Target, a STAS domain-containing protein: MPSPSQRHEGSGPRVGAPAPAAAPEPEPKPALTAQPLCDRPGARLSGSCDLDTRPILCAALGAVTRIPGQVVHLDLSAVVHVDPAAVAALVQATATVTGQGRRLLLHHPPYSLRRLVEMFPDECAALEVAA

Starting design, an 85-residue minibinder: MAGLSPEERERLKREALRVLRELRRGEGPTEGMSAAEIERLVEFVRENREEVAGYFDSEEDFRIGYEELYFLAQYKRAQEEAAAA

Backbone model:
């Protein structure tokens, strides 16, 4: 009658190796990071933009809207994924920068971002992707 | 270990809280600060995370403010190093 202990069956590929809810990713290593660019005003994002990393994304975008420069740059080349809420945050940050009389340019948007822009062109109209 | 007097520690805590709250309101409290001054606040908040976080409505609010402060410290350091070159 006593139940066997619940076995964890959630092993998966190395992508998110600790995928089960009982063993989420450790808090010492964030899944999204932001670093200032060396050669121009802006930031480079690395990792994934999702619910778990939303505070890091929001902090980076807030900082980007404050650093000086007529054009501010956001390098997304190391971003592997964005969810719809992250796209909304990017739209808001771009609108904020535009309202300051400045431009926010997105570089190397990942496929997930490009797809969301195609699906929701009116909602993403503020975004400006660098050539 | 930090050798801060209780009075110095309280001043540093009050300054860190002011800066974090102003950042969360969309203000630019770090524009007049040196990289070293911002880094000192980042270090204080990191070393006293639970105490400082207790002044915020949620862990998320605290985390957003802290991560922004950390980014601005990096930005200011890079800016100062570029100017010294």
């Amino acid at each position: 009658m006593p139940s066997p202990s619940q076995r964890h069956e959630g092993s998966g590929p190395r992508v998110g190796a600790p995928a089960p809810a009982a063993a989420p990713e450790p808090e010492p290593k964030p899944a999204l990071t932001a670093q200032p660019l060396c050669d121009r005003p802006g930031a480079r994002l690395s990792g994934s933009c999702d619910l778990d990393t939303r505070p890091i994304l929001c902090a980076a975008l807030g900082a980007v809207t404050r650093i000086p420069g007529q054009v501010v740059h956001l390098d997304l080349s190391a971003v592997v994924h964005v969810d719809p809420a992250a796209v909304a945050a990017l739209v808001q940050a771009t609108a904020t920068v535009t309202g300051q009389g400045r431009r926010l340019l997105l570089h190397h948007p990942p496929y997930s971002l490009r797809r969301l822009v195609e699906m929701f062109p009116d909602e993403c109209a503020a975004l400006e992707v660098a050539a | 270990m930090a050798g801060l007097s209780p009075e110095e520690r309280e001043r540093l805590k009050r300054e860190a809280l002011r800066v974090l709250r102003e950042l969360r309101r969309g203000e630019g409290p770090t524009e007049g600060m040196s990289a070293a001054e911002i880094e000192r606040l980042v270090e204080f908040v990191r070393e006293n995370r639970e105490e400082v976080a207790g002044y915020f409505d949620s862990e998320e609010d605290f985390r957003i403010g802290y991560e922004e402060l950390y980014f601005l410290a990096q930005y200011k350091r890079a800016q100062e190093e570029a100017a010294a070159a």

The site is largely nonpolar. It combines a helical stretch of the target, including P55, I56, A59, A63 and the charged R66, with strand residues around P36 and their neighboring loops. The binder lays its fourth helix across this surface, while its first helix and the following loop meet target R66. All structures and binding effects here are computed, not measured, and may be mistaken. Each trial makes one mutation in the template, the best design so far.

Is the F71E variant a stronger or weaker binder than the starting template?

Prediction: Weaker. Binder F71, on helix 4, nestles among target A34, Q35, P36, A43 and A63. Glutamate yields no reliable pose, probably because it trades a broad ring for a charge that is costly to bury.

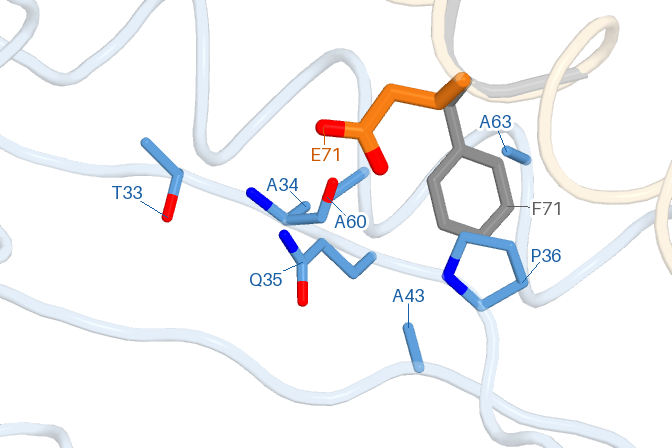
F71E near target A34, P36 and A63, with the old side chain gray, the new one orange and target residues blue. Throughout, dashed lines are the polar contacts of just the one model drawn; the text goes by what most predictions agree on, which may be fewer bonds.

True or false: relative to the template, L23P would favor binding.

Prediction: False; it would disfavor binding. Binder L23, in helix 1, touches target R66 and hydrogen-bonds to it through the binder backbone. Proline leaves the docking uncertain, perhaps because its rigid ring distorts the helix.

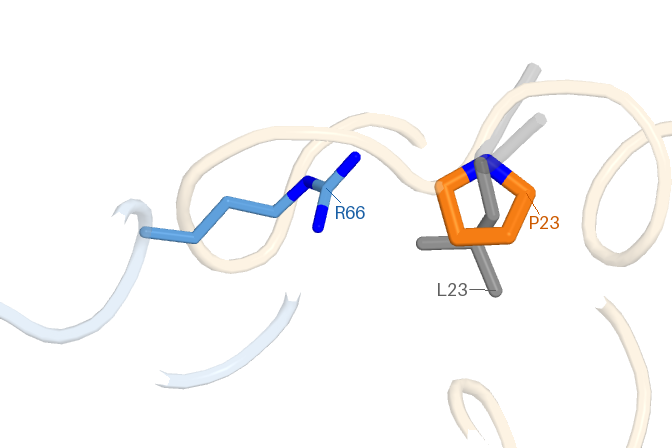
L23P beside target R66.

Can I order I64M without worrying about losing binding?

Prediction: No, binding likely drops. Binder I64, on helix 4, rests against target P55, C58 and A59. Methionine is also hydrophobic but gives no convincing complex, suggesting that the compact, branched shape matters.

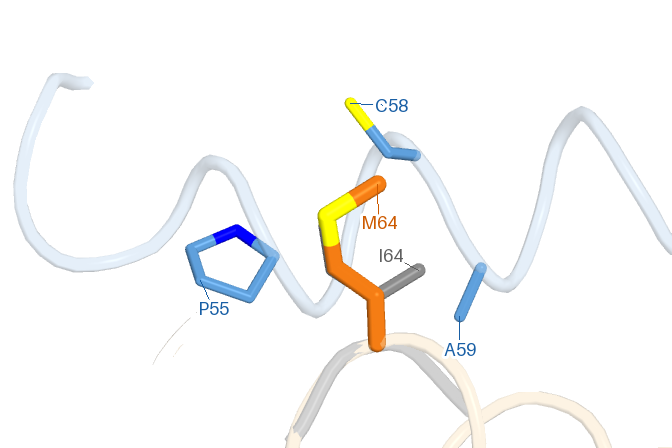
I64M with target P55, C58 and A59.

Does F71H make a stronger or weaker binder than the template?

Prediction: Weaker. Histidine keeps an aromatic ring, yet the binder finds no dependable placement. A smaller, more polar ring may be a poor match for the target's alanines and proline here.

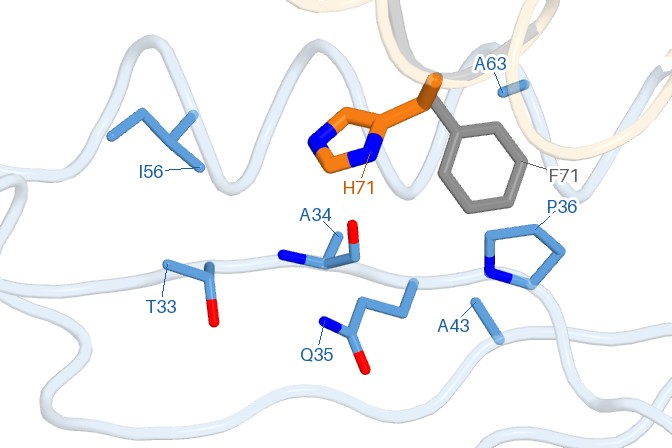
F71H among target A34, P36, A43 and A63.

True or false: Y75M would improve on the template's binding.

Prediction: False; it would weaken it. Binder Y75, on helix 4, spans target P36, I67 and P68. With methionine the pose is unresolved, and a thin chain plausibly covers that patch less well than a flat ring.

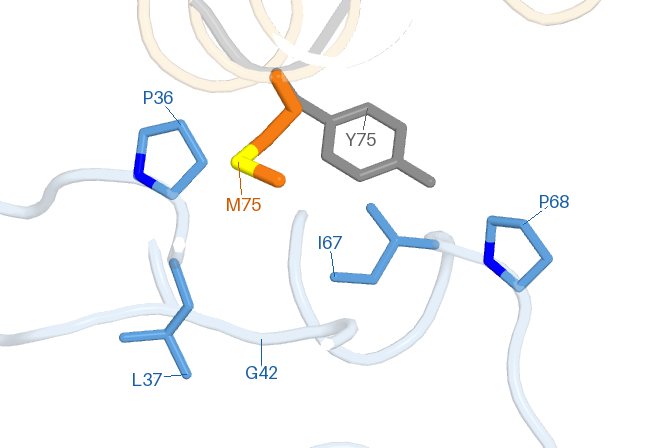
Y75M near target P36, I67 and P68.

Can I make G26W without giving up binding?

Prediction: No, binding probably falls. Binder G26 sits in a loop and only grazes target R66. Tryptophan produces no trustworthy pose; it may crowd the interface or restrict a loop that needs glycine's flexibility.

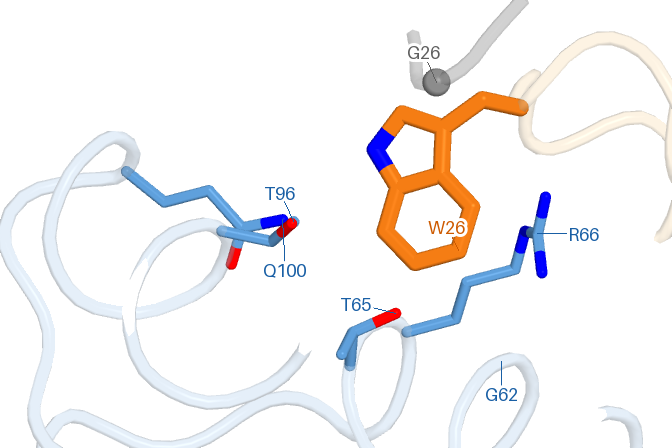
G26W with target G62, T65 and R66.

Is F71K stronger or weaker than the template?

Prediction: Weaker. No clear arrangement replaces the phenylalanine's contacts. Both charges have now fared poorly, which suggests that this patch prefers a nonpolar partner.

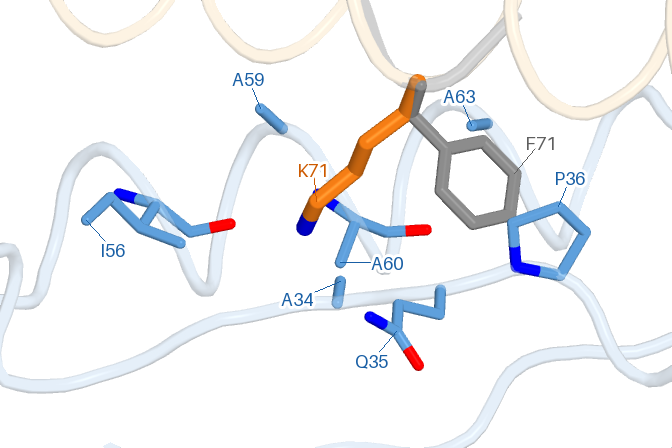
F71K near target A34, P36 and A63.

True or false: F71L would favor binding to the target.

Prediction: False; binding would suffer. Leucine preserves the hydrophobic character, but its docking is doubtful too. Bridging target P36 and A63 seems to depend on phenylalanine's size and flatness as well.

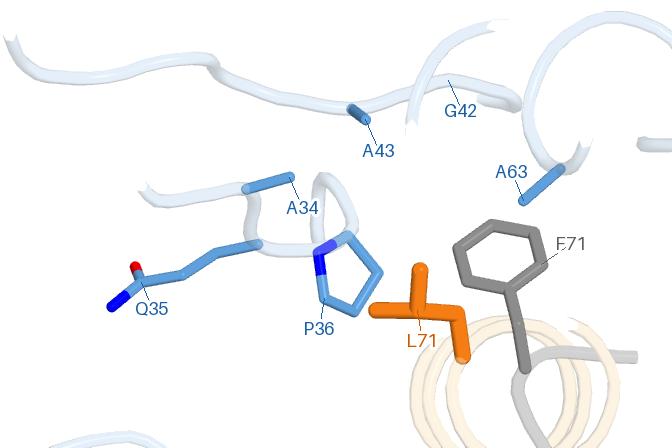
F71L among target P36, A43 and A63.

Is E68Q safe to order if I want to keep binding?

Prediction: No, expect a drop. Binder E68, on helix 4, lies against target A59, G62 and A63 and forms a salt bridge with R66. Glutamine, similar in size but neutral, gives no settled pose, pointing to the charge as the useful feature.

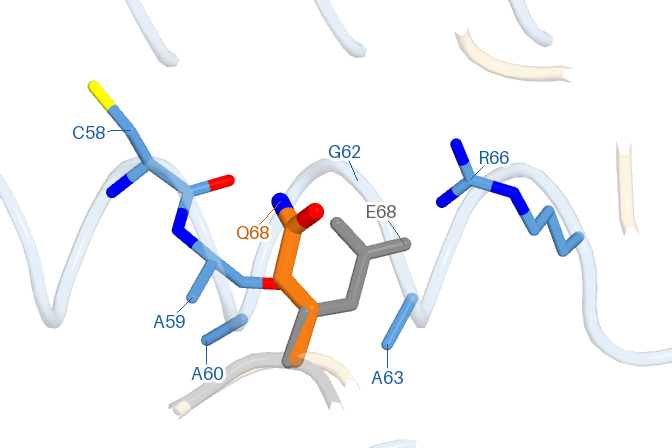
E68Q beside target A59, A63 and R66.

Does L72F bind more strongly or more weakly than the template?

Prediction: More strongly. Binder L72, on helix 4, touches only target A63, whereas phenylalanine also reaches I67. The larger ring may fill this nonpolar space better, even though binder E68 loses touch with target G62 and A63, and binder Y75 with target P68. L72F joins the template.

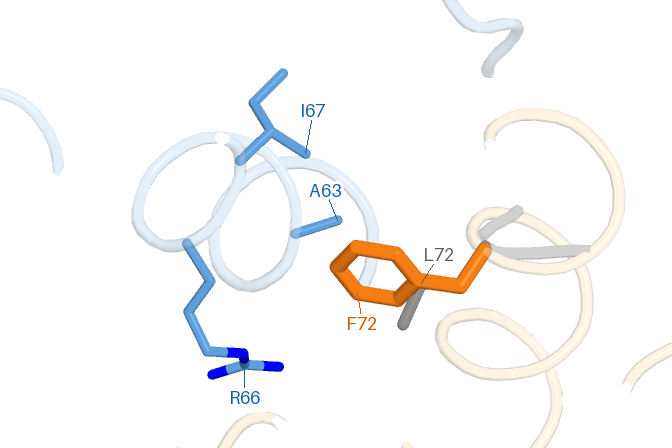
L72F with target A63, R66 and I67.

True or false: adding E67F to this template would favor binding.

Prediction: False; it would strongly disfavor it. Binder E67, on helix 4, leans on target I56. Phenylalanine looks like a natural partner for isoleucine, but no credible pose emerges. The position may need a flexible chain whose tip can face water.

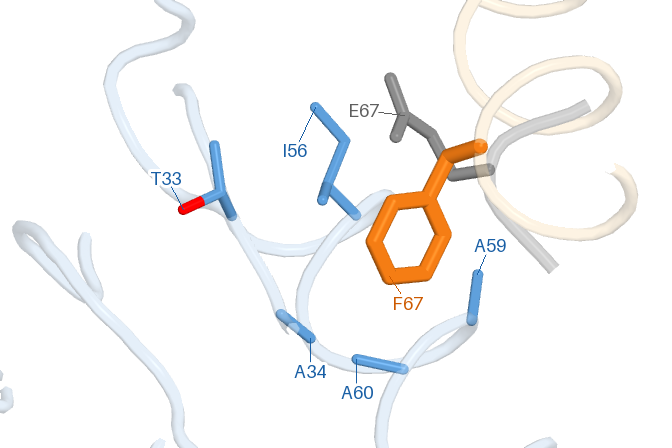
E67F near target A34, I56 and A60.

Can I order A78M and expect to keep binding?

Prediction: Yes, binding should improve greatly. Binder A78, farther along helix 4, has no steady contact, while methionine reaches target P36, L37 and C38. Its long nonpolar chain probably extends the buried surface. Elsewhere, binder R63 gains a hydrogen bond to the backbone of target D52. A78M is carried forward.

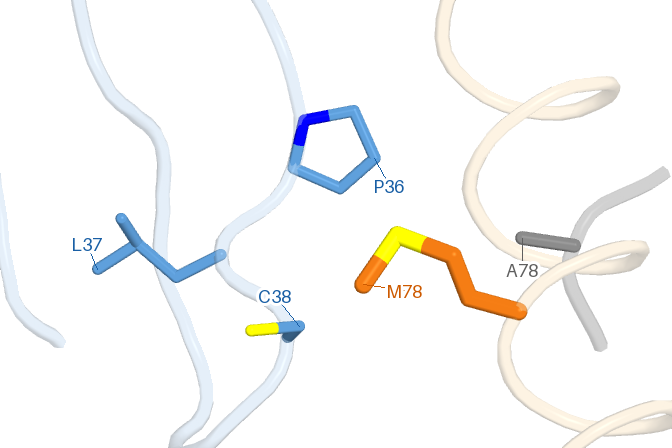
A78M beside target P36, L37 and C38.

Is the E68W variant stronger or weaker than the updated template?

Prediction: Far weaker. Binder E68 still touches target A59 and pairs with R66, and the tryptophan variant cannot be placed reliably. As with glutamine, the missing charge is a likely cause, perhaps compounded by bulk.

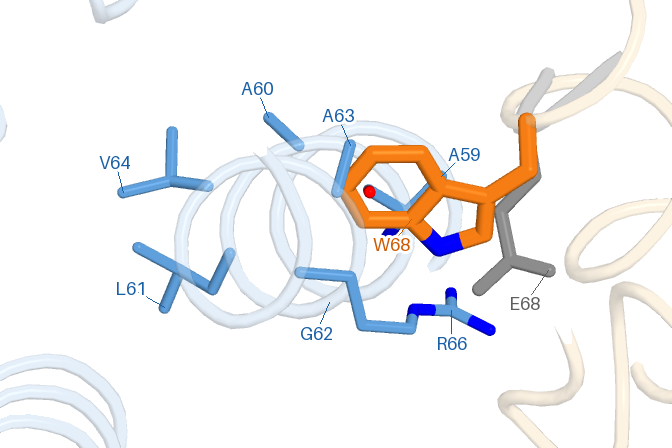
E68W with target A59, A63 and R66.

True or false: F71G would help binding.

Prediction: False; it would hurt badly. Glycine removes the ring that links the target's strand and helix residues, and the pose becomes uncertain. It probably leaves a cavity and may also loosen binder helix 4.

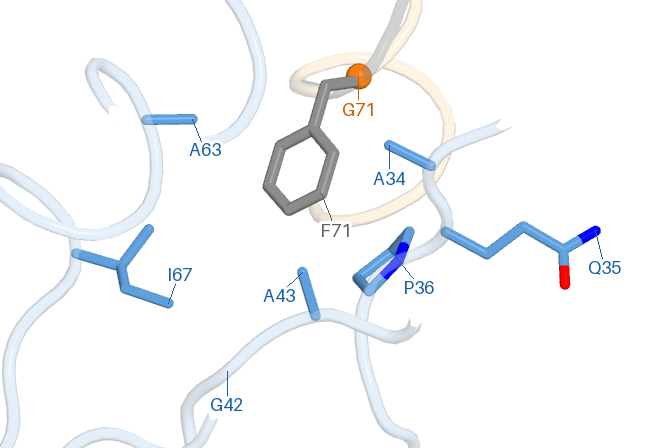
F71G among target A34, P36, A43 and A63.

Can I introduce Q74I at no cost to binding?

Prediction: No, binding likely drops sharply. Binder Q74, on helix 4, sits against target P36. Isoleucine gives no well-defined complex, possibly because it branches close to the backbone and lacks glutamine's polar tip.

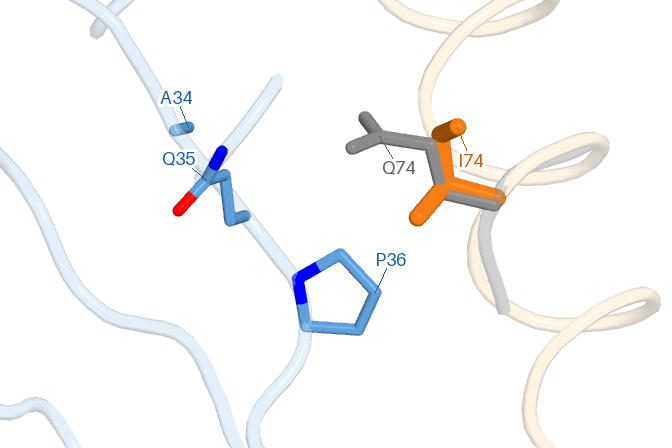
Q74I near target A34, Q35 and P36.

Does L23Q strengthen or weaken binding?

Prediction: Neither; it is about on par with the template. The backbone hydrogen bond from binder L23 to target R66 gives way to a glancing contact. That bond therefore looks dispensable, which fits the idea that proline's problem is helix distortion. The template keeps leucine.

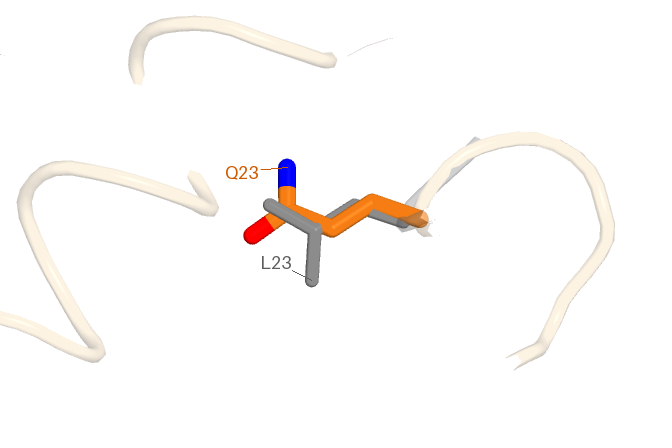
L23Q on the binder, with no target residue close enough to draw.

True or false: compared with the template, Y75W would favor binding.

Prediction: False; binding would be much weaker. Tryptophan keeps the tyrosine's contacts with target P36 and I67 and adds P68. However, the binder shifts, and its R63 loses the hydrogen bond to target D52. The bigger ring may fit only at the expense of the rest of the interface.

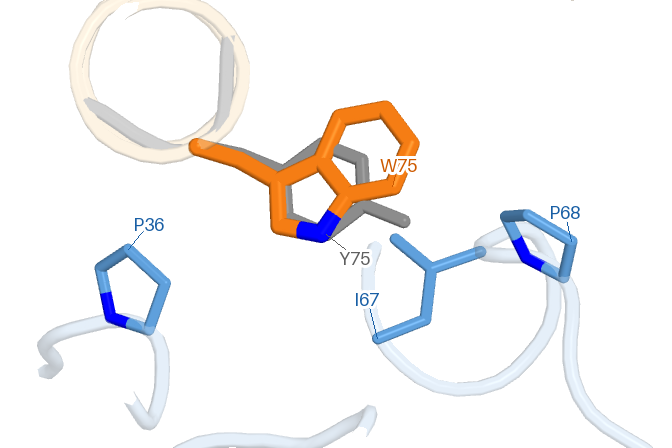
Y75W with target P36, I67 and P68.

Can I order F71I without putting binding at risk?

Prediction: No, a large loss is likely. Isoleucine leaves the binding mode unclear. Like leucine, it is nonpolar but presumably cannot reproduce the ring's fit between target P36, A43 and A63.

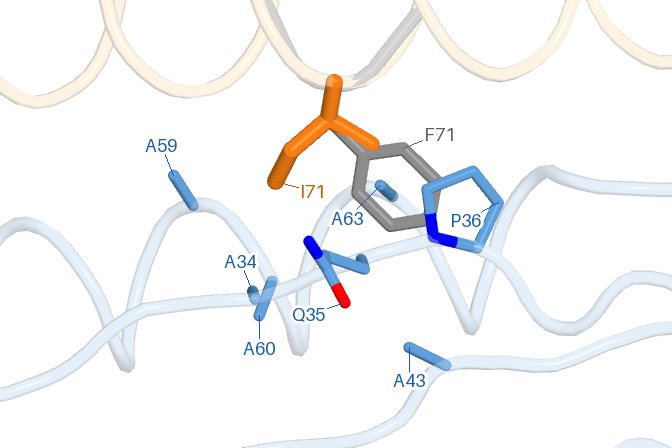
F71I near target P36, A43 and A63.

Is G28N a stronger or weaker binder than the template?

Prediction: Stronger. Neither residue at this binder loop position makes steady contact with the target. Elsewhere, binder Q74 gains a hydrogen bond to the backbone of target A34, while binder F72 loses contact with target I67. The local contacts do not explain the gain, which may be indirect. G28N is kept.

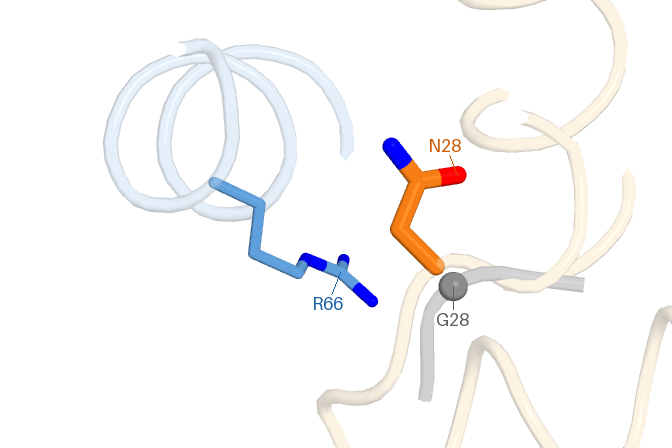
G28N with target R66.

The best design overall carries G28N, L72F and A78M, and is predicted to bind far better than the start.

Its sequence: MAGLSPEERERLKREALRVLRELRRGENPTEGMSAAEIERLVEFVRENREEVAGYFDSEEDFRIGYEELYFFAQYKRMQEEAAAA

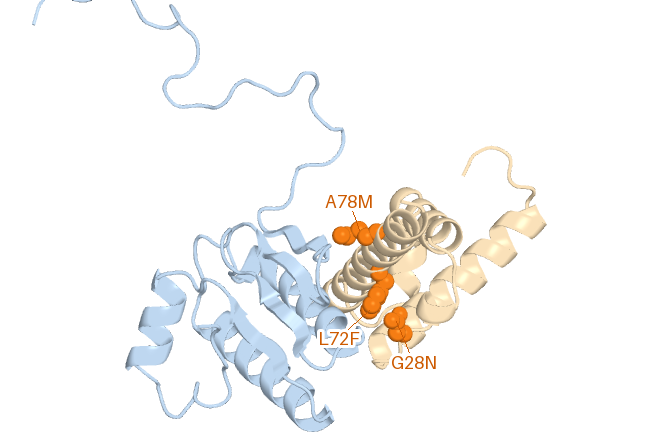
The final complex, with the target pale blue, the binder pale orange and the side chains from G28N, L72F and A78M as orange spheres.

Against this target, the predictions favor a helix of closely fitted nonpolar side chains. On the binder, that means a branched I64 against target P55, C58 and A59, the ring of F71 between target P36, A43 and A63, and Y75 across target P36 and I67. They also favor binder F72 over target A63 and R66, and a long M78 that reaches target L37 and C38.

Around that core, the preferred binder residues are polar: E68 to pair with target R66, E67 beside target I56, Q74 to bond with the backbone of target A34, and N28 in the loop. Binder R49 also forms a salt bridge with target E27 in the final model. The predictions argue against replacing binder F71, removing the charge at 68, putting proline at 23, placing bulky hydrophobic residues at 26, 67 or 74, and making 75 either slimmer or larger than tyrosine.